A tyrosine flanked by a glycine and an aspartate marks the binding site on the target, a bacterial C_GCAxxG_C_C family protein. It lies in a loop near helices that carry both charged and hydrophobic side chains. The binder is a nanobody, and all structures and outcomes described here are computed, with nothing measured in an experiment.

Target sequence: MTKTEKALENFGNYNCCQVIINAFAEELNLNMDTALKISSGFGGGMTKAEVCGAVSGACMAISLKHGSADWENLESKEKVKKSVNKFMNEFIEKHGSCTCKGLLGYDKSTEEGAKIIKEKELGEKLCPGFIESAIKIAEDII

Starting nanobody, numbered sequentially rather than by an antibody scheme: EVQLVESGGGVVQPGGSLRLSCVASRINFRLEIMAWYRQTPGNQRDWLATIDDKDRTDYADSVKGRFTVSRDNAKNTVYLQMNSLRPEDTALYYCRDVLKNYWGQGTLVTVSS

Here is the predicted structure of the unmutated complex.
């Protein structure tokens, strides 16, 4: 089962960030309970239709791979910055935007926007493609 | 395959107005969700406005009250009326078919004195 297939299996029960970090958790030696808890607040673009959860989840996975808890590790700091920039540039080039409102064309954080997104099934129709893209781009960086 | 062609861009003075058009082909236009975005060099495309098949609209805060999206199903066209233009509205403007995730090539708007 590919990471994309694993992530999409749980989409709907978990938010976009949760499904991304869950897909990378075993490879990165991340405790699953911790991964799902820390990512739980990133759904719906951090509840404000801002940065897409698939994007933030991928950035977390990249950070786990290349990051260091040692603030004096300048090499690791630069690697994370370059890796996240590479991910962001590739995702934005492919999809035009990295925000939920930009990707879906409505502001999900509003009652009216959320109603139209649900009625038109925009999440179901569009977000699987964004999740797949985020995973595939991140796999090349991790 | 969907084709979207934007037009109506140009040079305008601050405080001026422009009306952008986006003509769609090869789709059942009356059922589509159409949106407008803009992009400056080196940045992502910023969402501005969306109109659905029932003429329900939504706007980004930065343009609310100044920009109006509308559609004419007989002409397969979505419009963006831009009023009270400011230099920071200078950008390449794109229309998008949201569900099919298709973009036009863009039309340039320059706001300068």
């Amino acid at each position: 089962m590919t990471k994309t297939e694993k992530a999409l299996e749980n989409f709907g029960n978990y938010n976009c960030c949760q499904v991304i970090i869950n897909a990378f958790a075993e490879e990165l030696n991340l405790n699953m309970d911790t991964a799902l808890k820390i990512s739980s607040g990133f759904g719906g673009g951090m509840t404000k239709a801002e940065v897409c959860g698939a994007v933030s989840g991928a950035c977390m996975a990249i950070s786990l791979k290349h990051g260091s808890a040692d603030w004096e590790n300048l090499e690791s700091k630069e690697k994370v910055k370059k890796s996240v920039n590479k991910f962001m540039n590739e995702f934005i080039e492919k999809h035009g935007s990295c925000t939920c409102k930009g990707l879906l064309g409505y502001d999900k954080s509003t009652e009216e926007g959320a109603k139209i997104i649900k009625e038109k099934e925009l999440g179901e129709k569009l977000c699987p493609g964004f999740i797949e893209s985020a995973i595939k781009i991140a796999e090349d960086i991790i | 395959e969907v084709q979207l062609v934007e037009s109506g861009g140009g040079v305008v003075q601050p405080g001026g107005s422009l009306r952008l058009s986006c003509v769609a082909s090869r789709i059942n236009f009356r059922l589509e969700i159409m949106a407008w975005y803009r992009q400056t060099p080196g940045n992502q495309r910023d969402w501005l406005a969306t109109i659905d098949d029932k003429d329900r609209t939504d706007y980004a805060d930065s343009v609310k009250g100044r920009f109006t999206v509308s559609r004419d199903n007989a002409k397969n066209t979505v419009y963006l009326q831009m009023n009270s233009l400011r230099p920071e509205d200078t950008a390449l403007y794109y229309c998008r078919d949201v569900l099919k995730n298709y973009w036009g090539q863009g039309t340039l708007v320059t706001v300068s004195s």

In the starting model, the nanobody's CDR1 and CDR2 meet this tyrosine, Y106, while its framework residues Y37, Q44, R45 and W47 lie along the target between I92 and G105. Each variant is built on and compared with the reference, the best design so far. All mutations are in the nanobody.

T50Q replaces a CDR2 threonine that hydrogen-bonds to the backbone of target G105 and rests against Y106. The variant is a far poorer predicted binder. No reliable binding mode emerges, probably because glutamine is too long to fit so close to the loop.

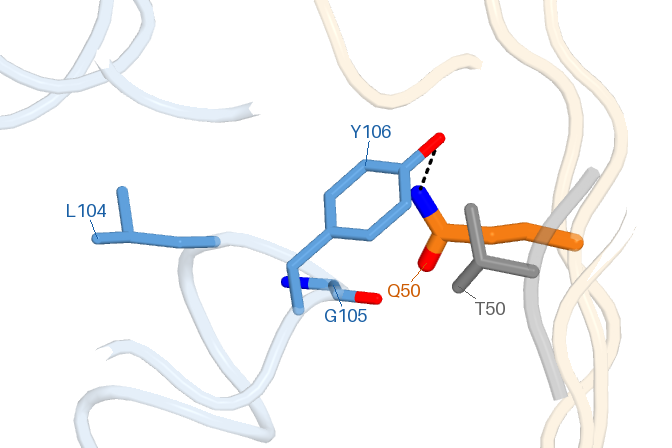
T50Q near target L104, G105 and Y106, with the old side chain gray, the new one orange and target residues blue. The close-ups each come from a single predicted structure, whose polar contacts are dashed; the text follows the consensus of the predictions, so the two can differ.

D53Y changes a CDR2 aspartate that forms a salt bridge with target K120. The mutation is predicted to be strongly deleterious. The nanobody can no longer be placed with confidence, which could reflect the lost charge or the bulk of the ring.

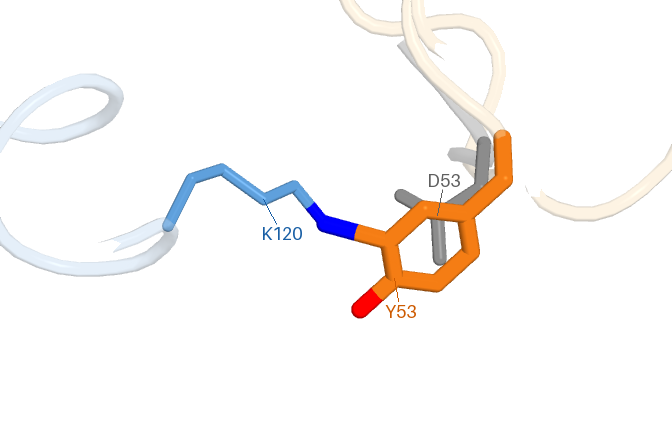
D53Y beside target K120.

In CDR3, R96D replaces an arginine that hydrogen-bonds to the backbone of target G102 and L103. The modelled interface deteriorates severely, leaving the pose uncertain. Arginine can donate hydrogen bonds to backbone carbonyls, whereas the short, negative aspartate presumably neither reaches nor complements them.

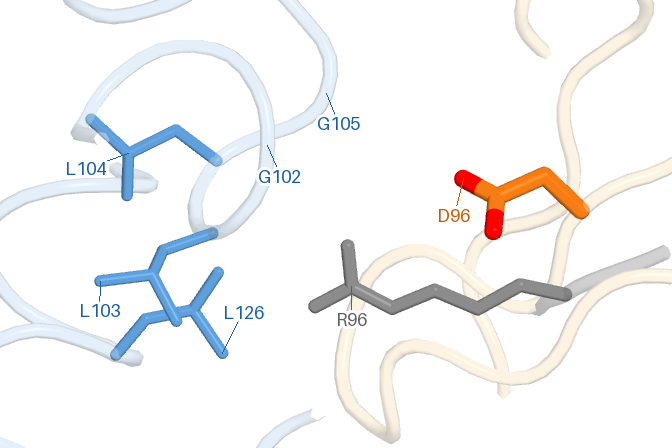
R96D with target G102 to G105 and L126.

I51V and D53N together alter CDR2, where I51 grazes target Y106 and D53 pairs with K120. The combination is predicted to be neutral and is not kept. V51 makes no lasting contact, while N53 hydrogen-bonds to K120. A small polar residue thus seems sufficient at position 53, suggesting that size was the problem with tyrosine.

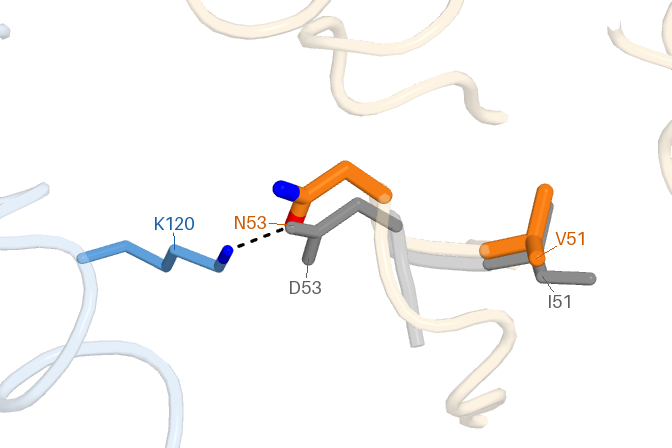
D53N and I51V, shown with target K120.

D52Y substitutes a CDR2 aspartate in light contact with target Y106, I116 and K120. This variant is far inferior by the score. It has no dependable pose, plausibly because the space between these residues cannot hold an aromatic ring.

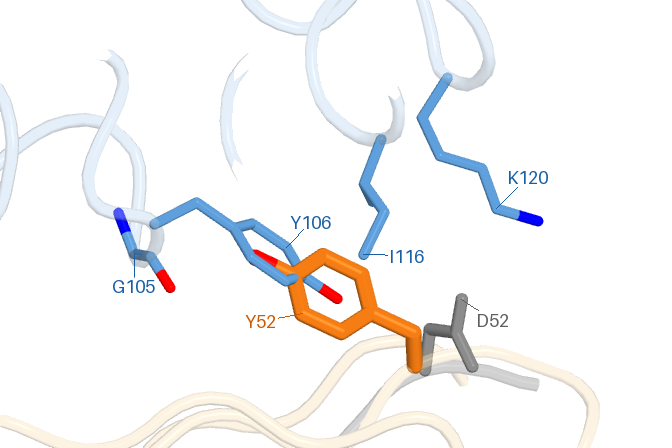
D52Y laid onto the reference pose, with target G105, Y106, I116 and K120.

R56S shortens a CDR2 arginine that lies against target I116 and forms a salt bridge with E119, but also approaches the like-charged K120. Predicted binding is essentially unchanged, and the reference stands. Serine only brushes I116, so relief from repulsion may offset the lost contacts.

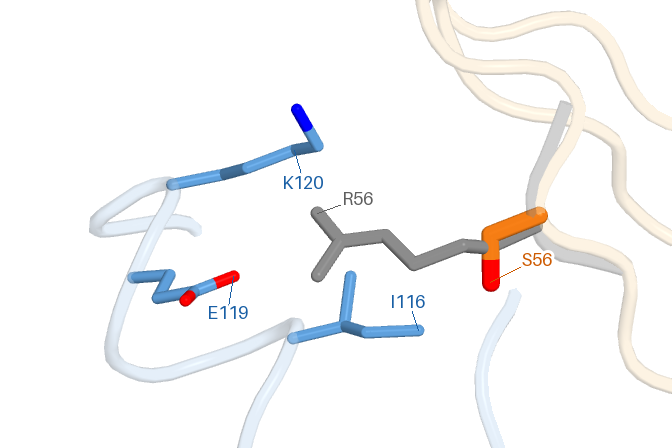
R56S near target I116, E119 and K120.

N101E alters a CDR3 asparagine with no stable target contact. The mutation is expected to enhance affinity, and the variant becomes the reference. E101 hydrogen-bonds to target H95 and packs against F130, while nanobody L99 gains contact with target L126. The longer side chain apparently reaches a surface that asparagine cannot.

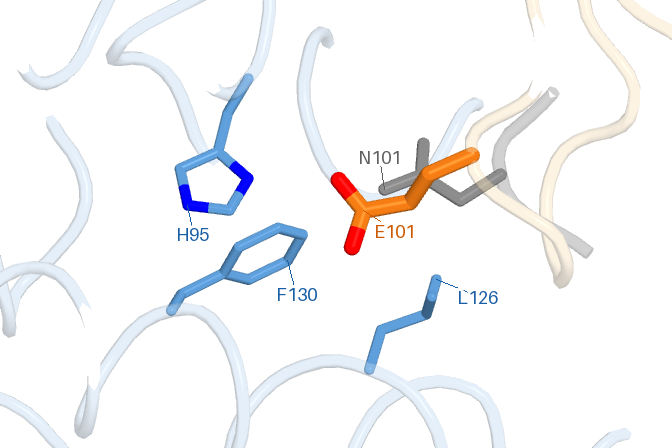
N101E with target H95, L126 and F130.

In CDR1, I33L changes an isoleucine that sits against target Y106 and K120. The result is a poorer predicted binder. Leucine keeps Y106 but trades K120 for L122, and nanobody L99 loses its packing with target L122, K125 and L126. The altered branching may let L33 compete with L99 for that surface.

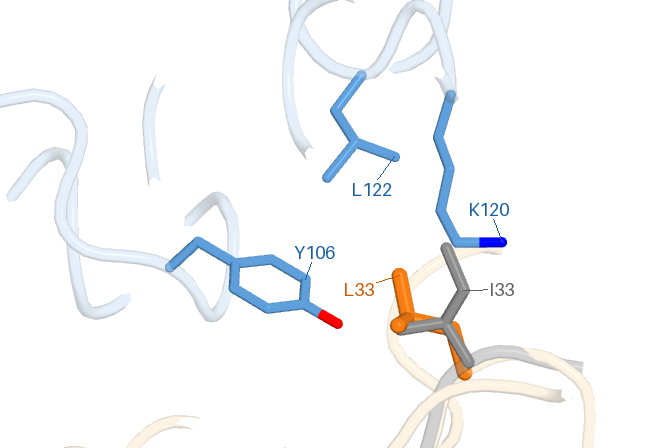
I33L among target Y106, K120 and L122.

V98L enlarges a CDR3 valine that skims target L104 and L126. The variant is equivalent by the score, so valine stays. Leucine packs against target L104, G105 and Y106, but nanobody E101 loses its contact with target F130, and the effects may cancel.

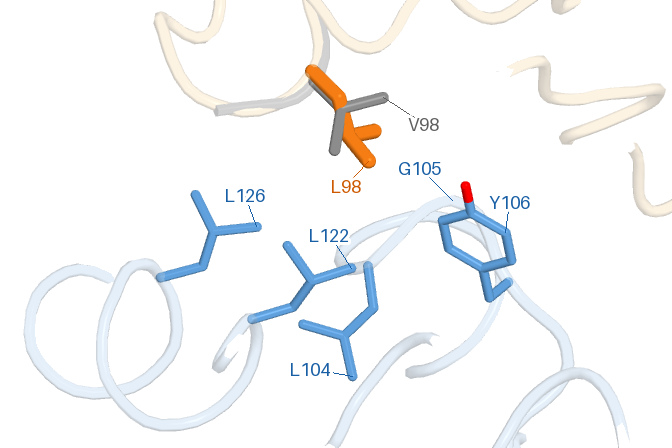
V98L with target L104, G105, Y106, L122 and L126.

N28D in CDR1 and K54D in CDR2 replace residues without steady target contacts in the reference, although K54 pairs with target E119 in the starting model. The modelled interface improves, and both mutations are carried forward. D28 remains unengaged, whereas D54 forms a salt bridge with target K120. Charge reversal beside this lysine is a plausible explanation, but neither mutation is tested alone.

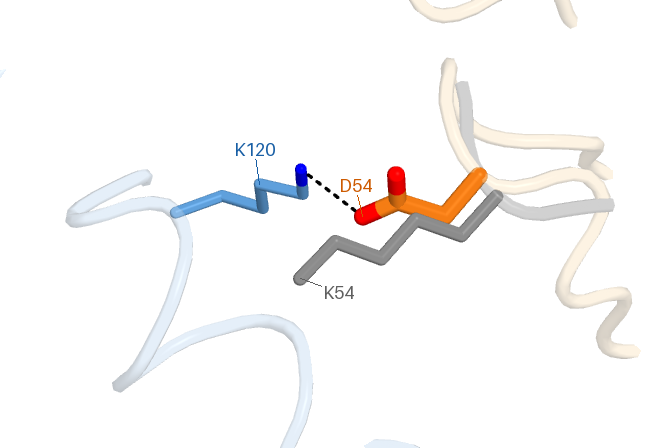
K54D beside target K120.

R56F puts an aromatic ring in place of the arginine that contacts target I116 and E119 near K120. It is expected to reduce affinity. Phenylalanine packs against Y106 and I116 but gives up the salt bridge. Because serine loses that bridge without penalty in an earlier reference, the cost may come from a bulky nonpolar group among charged neighbours.

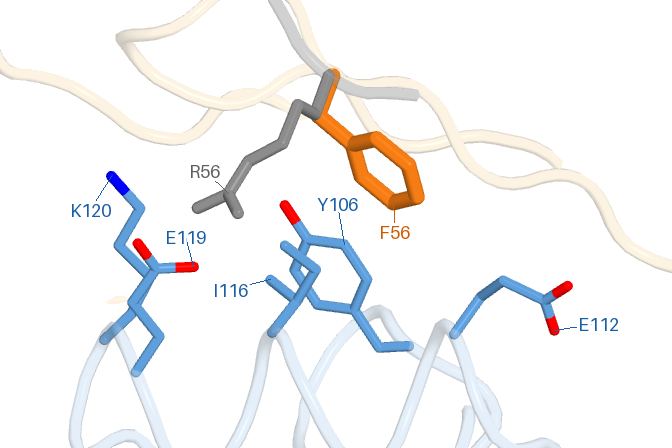
R56F with target Y106, E112, I116, E119 and K120.

L99M exchanges the CDR3 leucine that covers target L122, K125 and L126. The predicted effect is neutral, and leucine is retained. Methionine holds L122 and K125 but not L126, suggesting some tolerance for hydrophobic side chains of similar size.

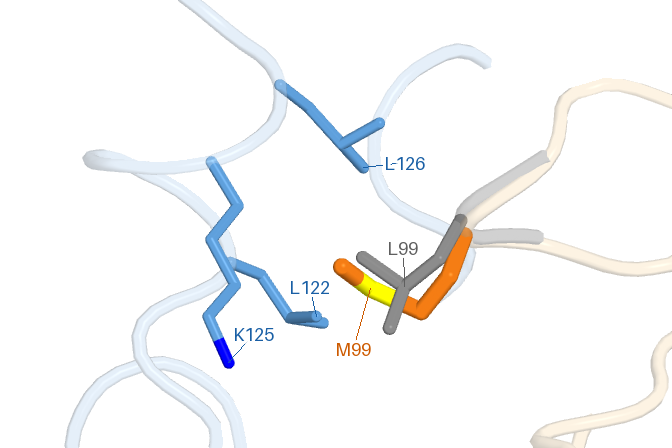
L99M against target L122, K125 and L126.

R96S places a small polar residue where arginine bonds to the backbone of target G102 and L103. By the score, the variant is greatly inferior. Serine makes no persistent contact and the nanobody shifts: its I33 moves from target Y106 to L122, its Y37 leaves G102 for G96, and its W47 meets G102. Together with R96D, this suggests that the arginine anchors the orientation of the binder.

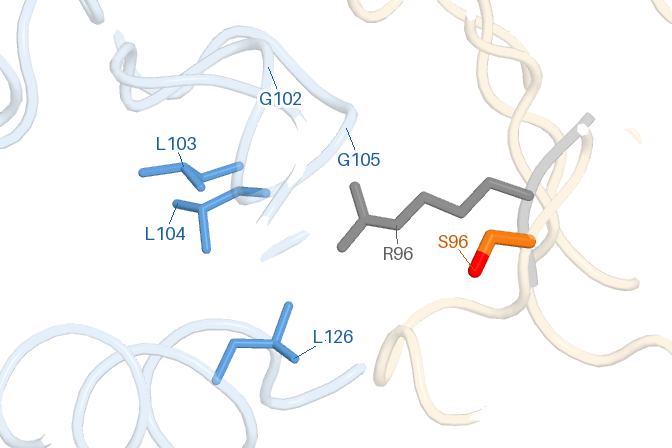
R96S with target G102 to G105 and L126.

K100R preserves the charge of a CDR3 lysine that does not steadily touch the target. The mutation is predicted to be deleterious. Arginine forms no stable contact either, so the contacts leave this result unexplained.

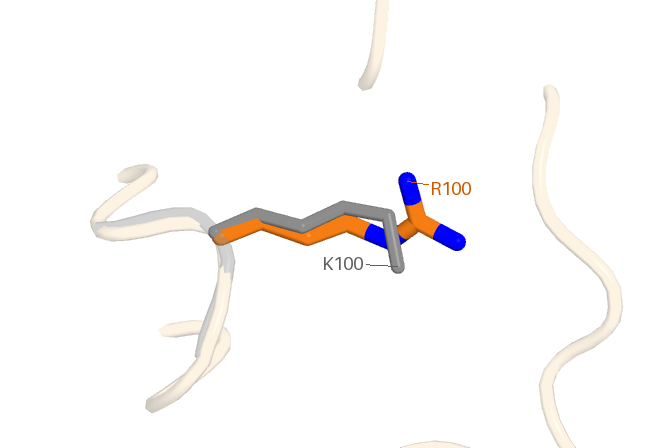
K100R, with no target residue near enough to be drawn.

D54W replaces the CDR2 aspartate now paired with target K120. The modelled interface deteriorates sharply. Tryptophan only glances off the lysine, and the likely cost is the lost salt bridge, perhaps compounded by a large ring with little to pack against.

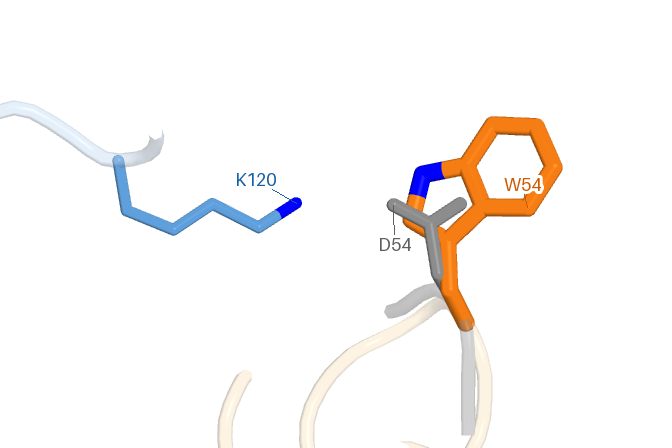
D54W beside target K120.

T50L introduces a hydrophobic side chain where threonine bonds to target G105 and contacts Y106. This is expected to reduce affinity greatly, and no convincing pose results. Polar glutamine and nonpolar leucine fare alike, which points to a size limit and possibly a need for the threonine hydroxyl.

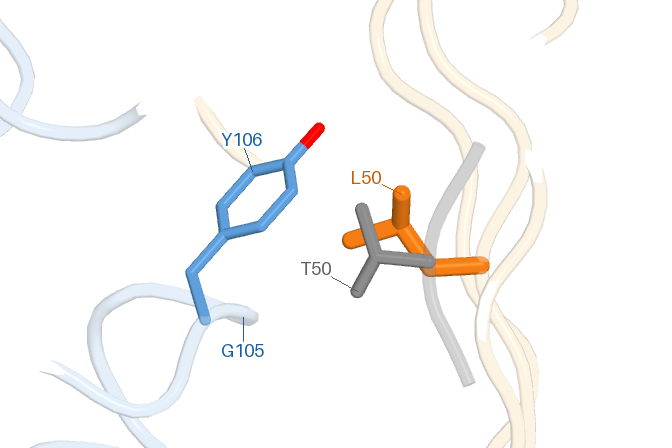
T50L next to target G105 and Y106.

D58V changes a CDR2 aspartate that lies against target Y106 and hydrogen-bonds to the backbone of D107. The variant is a better predicted binder and becomes the reference. Valine packs against target Y106 and E112, although nanobody W47 loses packing with Y106 and D107. Removing a negative charge near the acidic D107 and E112, while offering the tyrosine a nonpolar surface, probably outweighs the lost interactions.

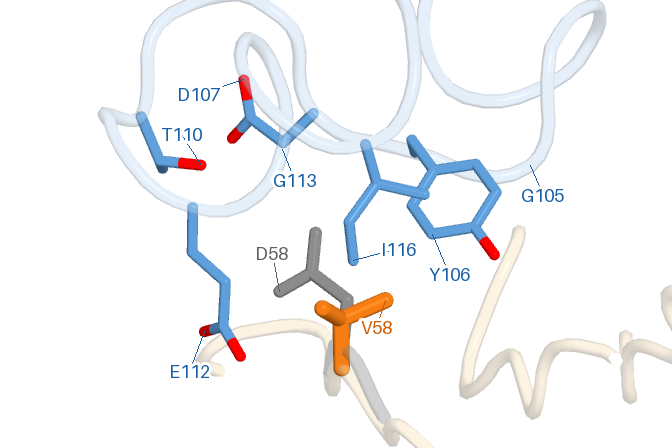
D58V with nearby target residues, including Y106, D107, E112 and I116.

The best design overall carries N28D, K54D, D58V and N101E. It is a far better predicted binder than the starting nanobody, and its interface is modelled with confidence.

Final sequence: EVQLVESGGGVVQPGGSLRLSCVASRIDFRLEIMAWYRQTPGNQRDWLATIDDDDRTVYADSVKGRFTVSRDNAKNTVYLQMNSLRPEDTALYYCRDVLKEYWGQGTLVTVSS

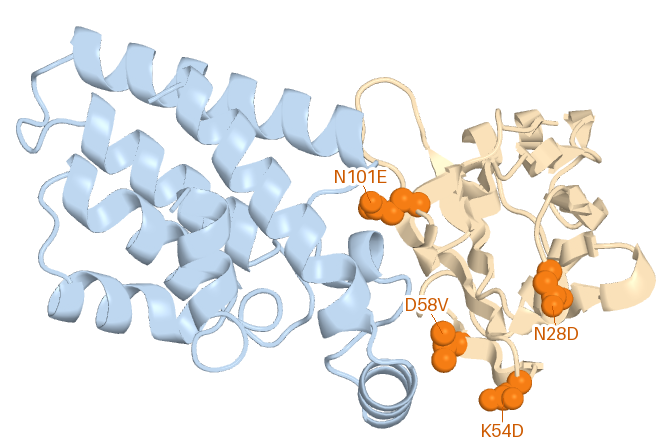
The final complex, with the target pale blue, the nanobody pale orange and side chains that differ from the start as orange spheres.

Taken together, the predictions favor a binder that hydrogen-bonds to the target backbone from G102 to G105 and fits closely around Y106. On the nanobody, this calls for the long donor side chain of R96, a compact T50, and the β-branched hydrophobic residues I33 and V58. Framework residues Y37, Q44, R45 and W47 add hydrogen bonds to the target backbone, although no variant tests them.

Near target K120, the models prefer small acidic or polar residues at nanobody positions 52 to 54, while position 56 accepts arginine or serine. In CDR3, they favor leucine or methionine at 99 against target L122 and K125, and glutamate at 101 to reach H95 and F130. They argue against longer side chains at 50, aromatic rings at 52, 53, 54 or 56, and short replacements for R96. Even conservative changes such as I33L and K100R can lower predicted affinity.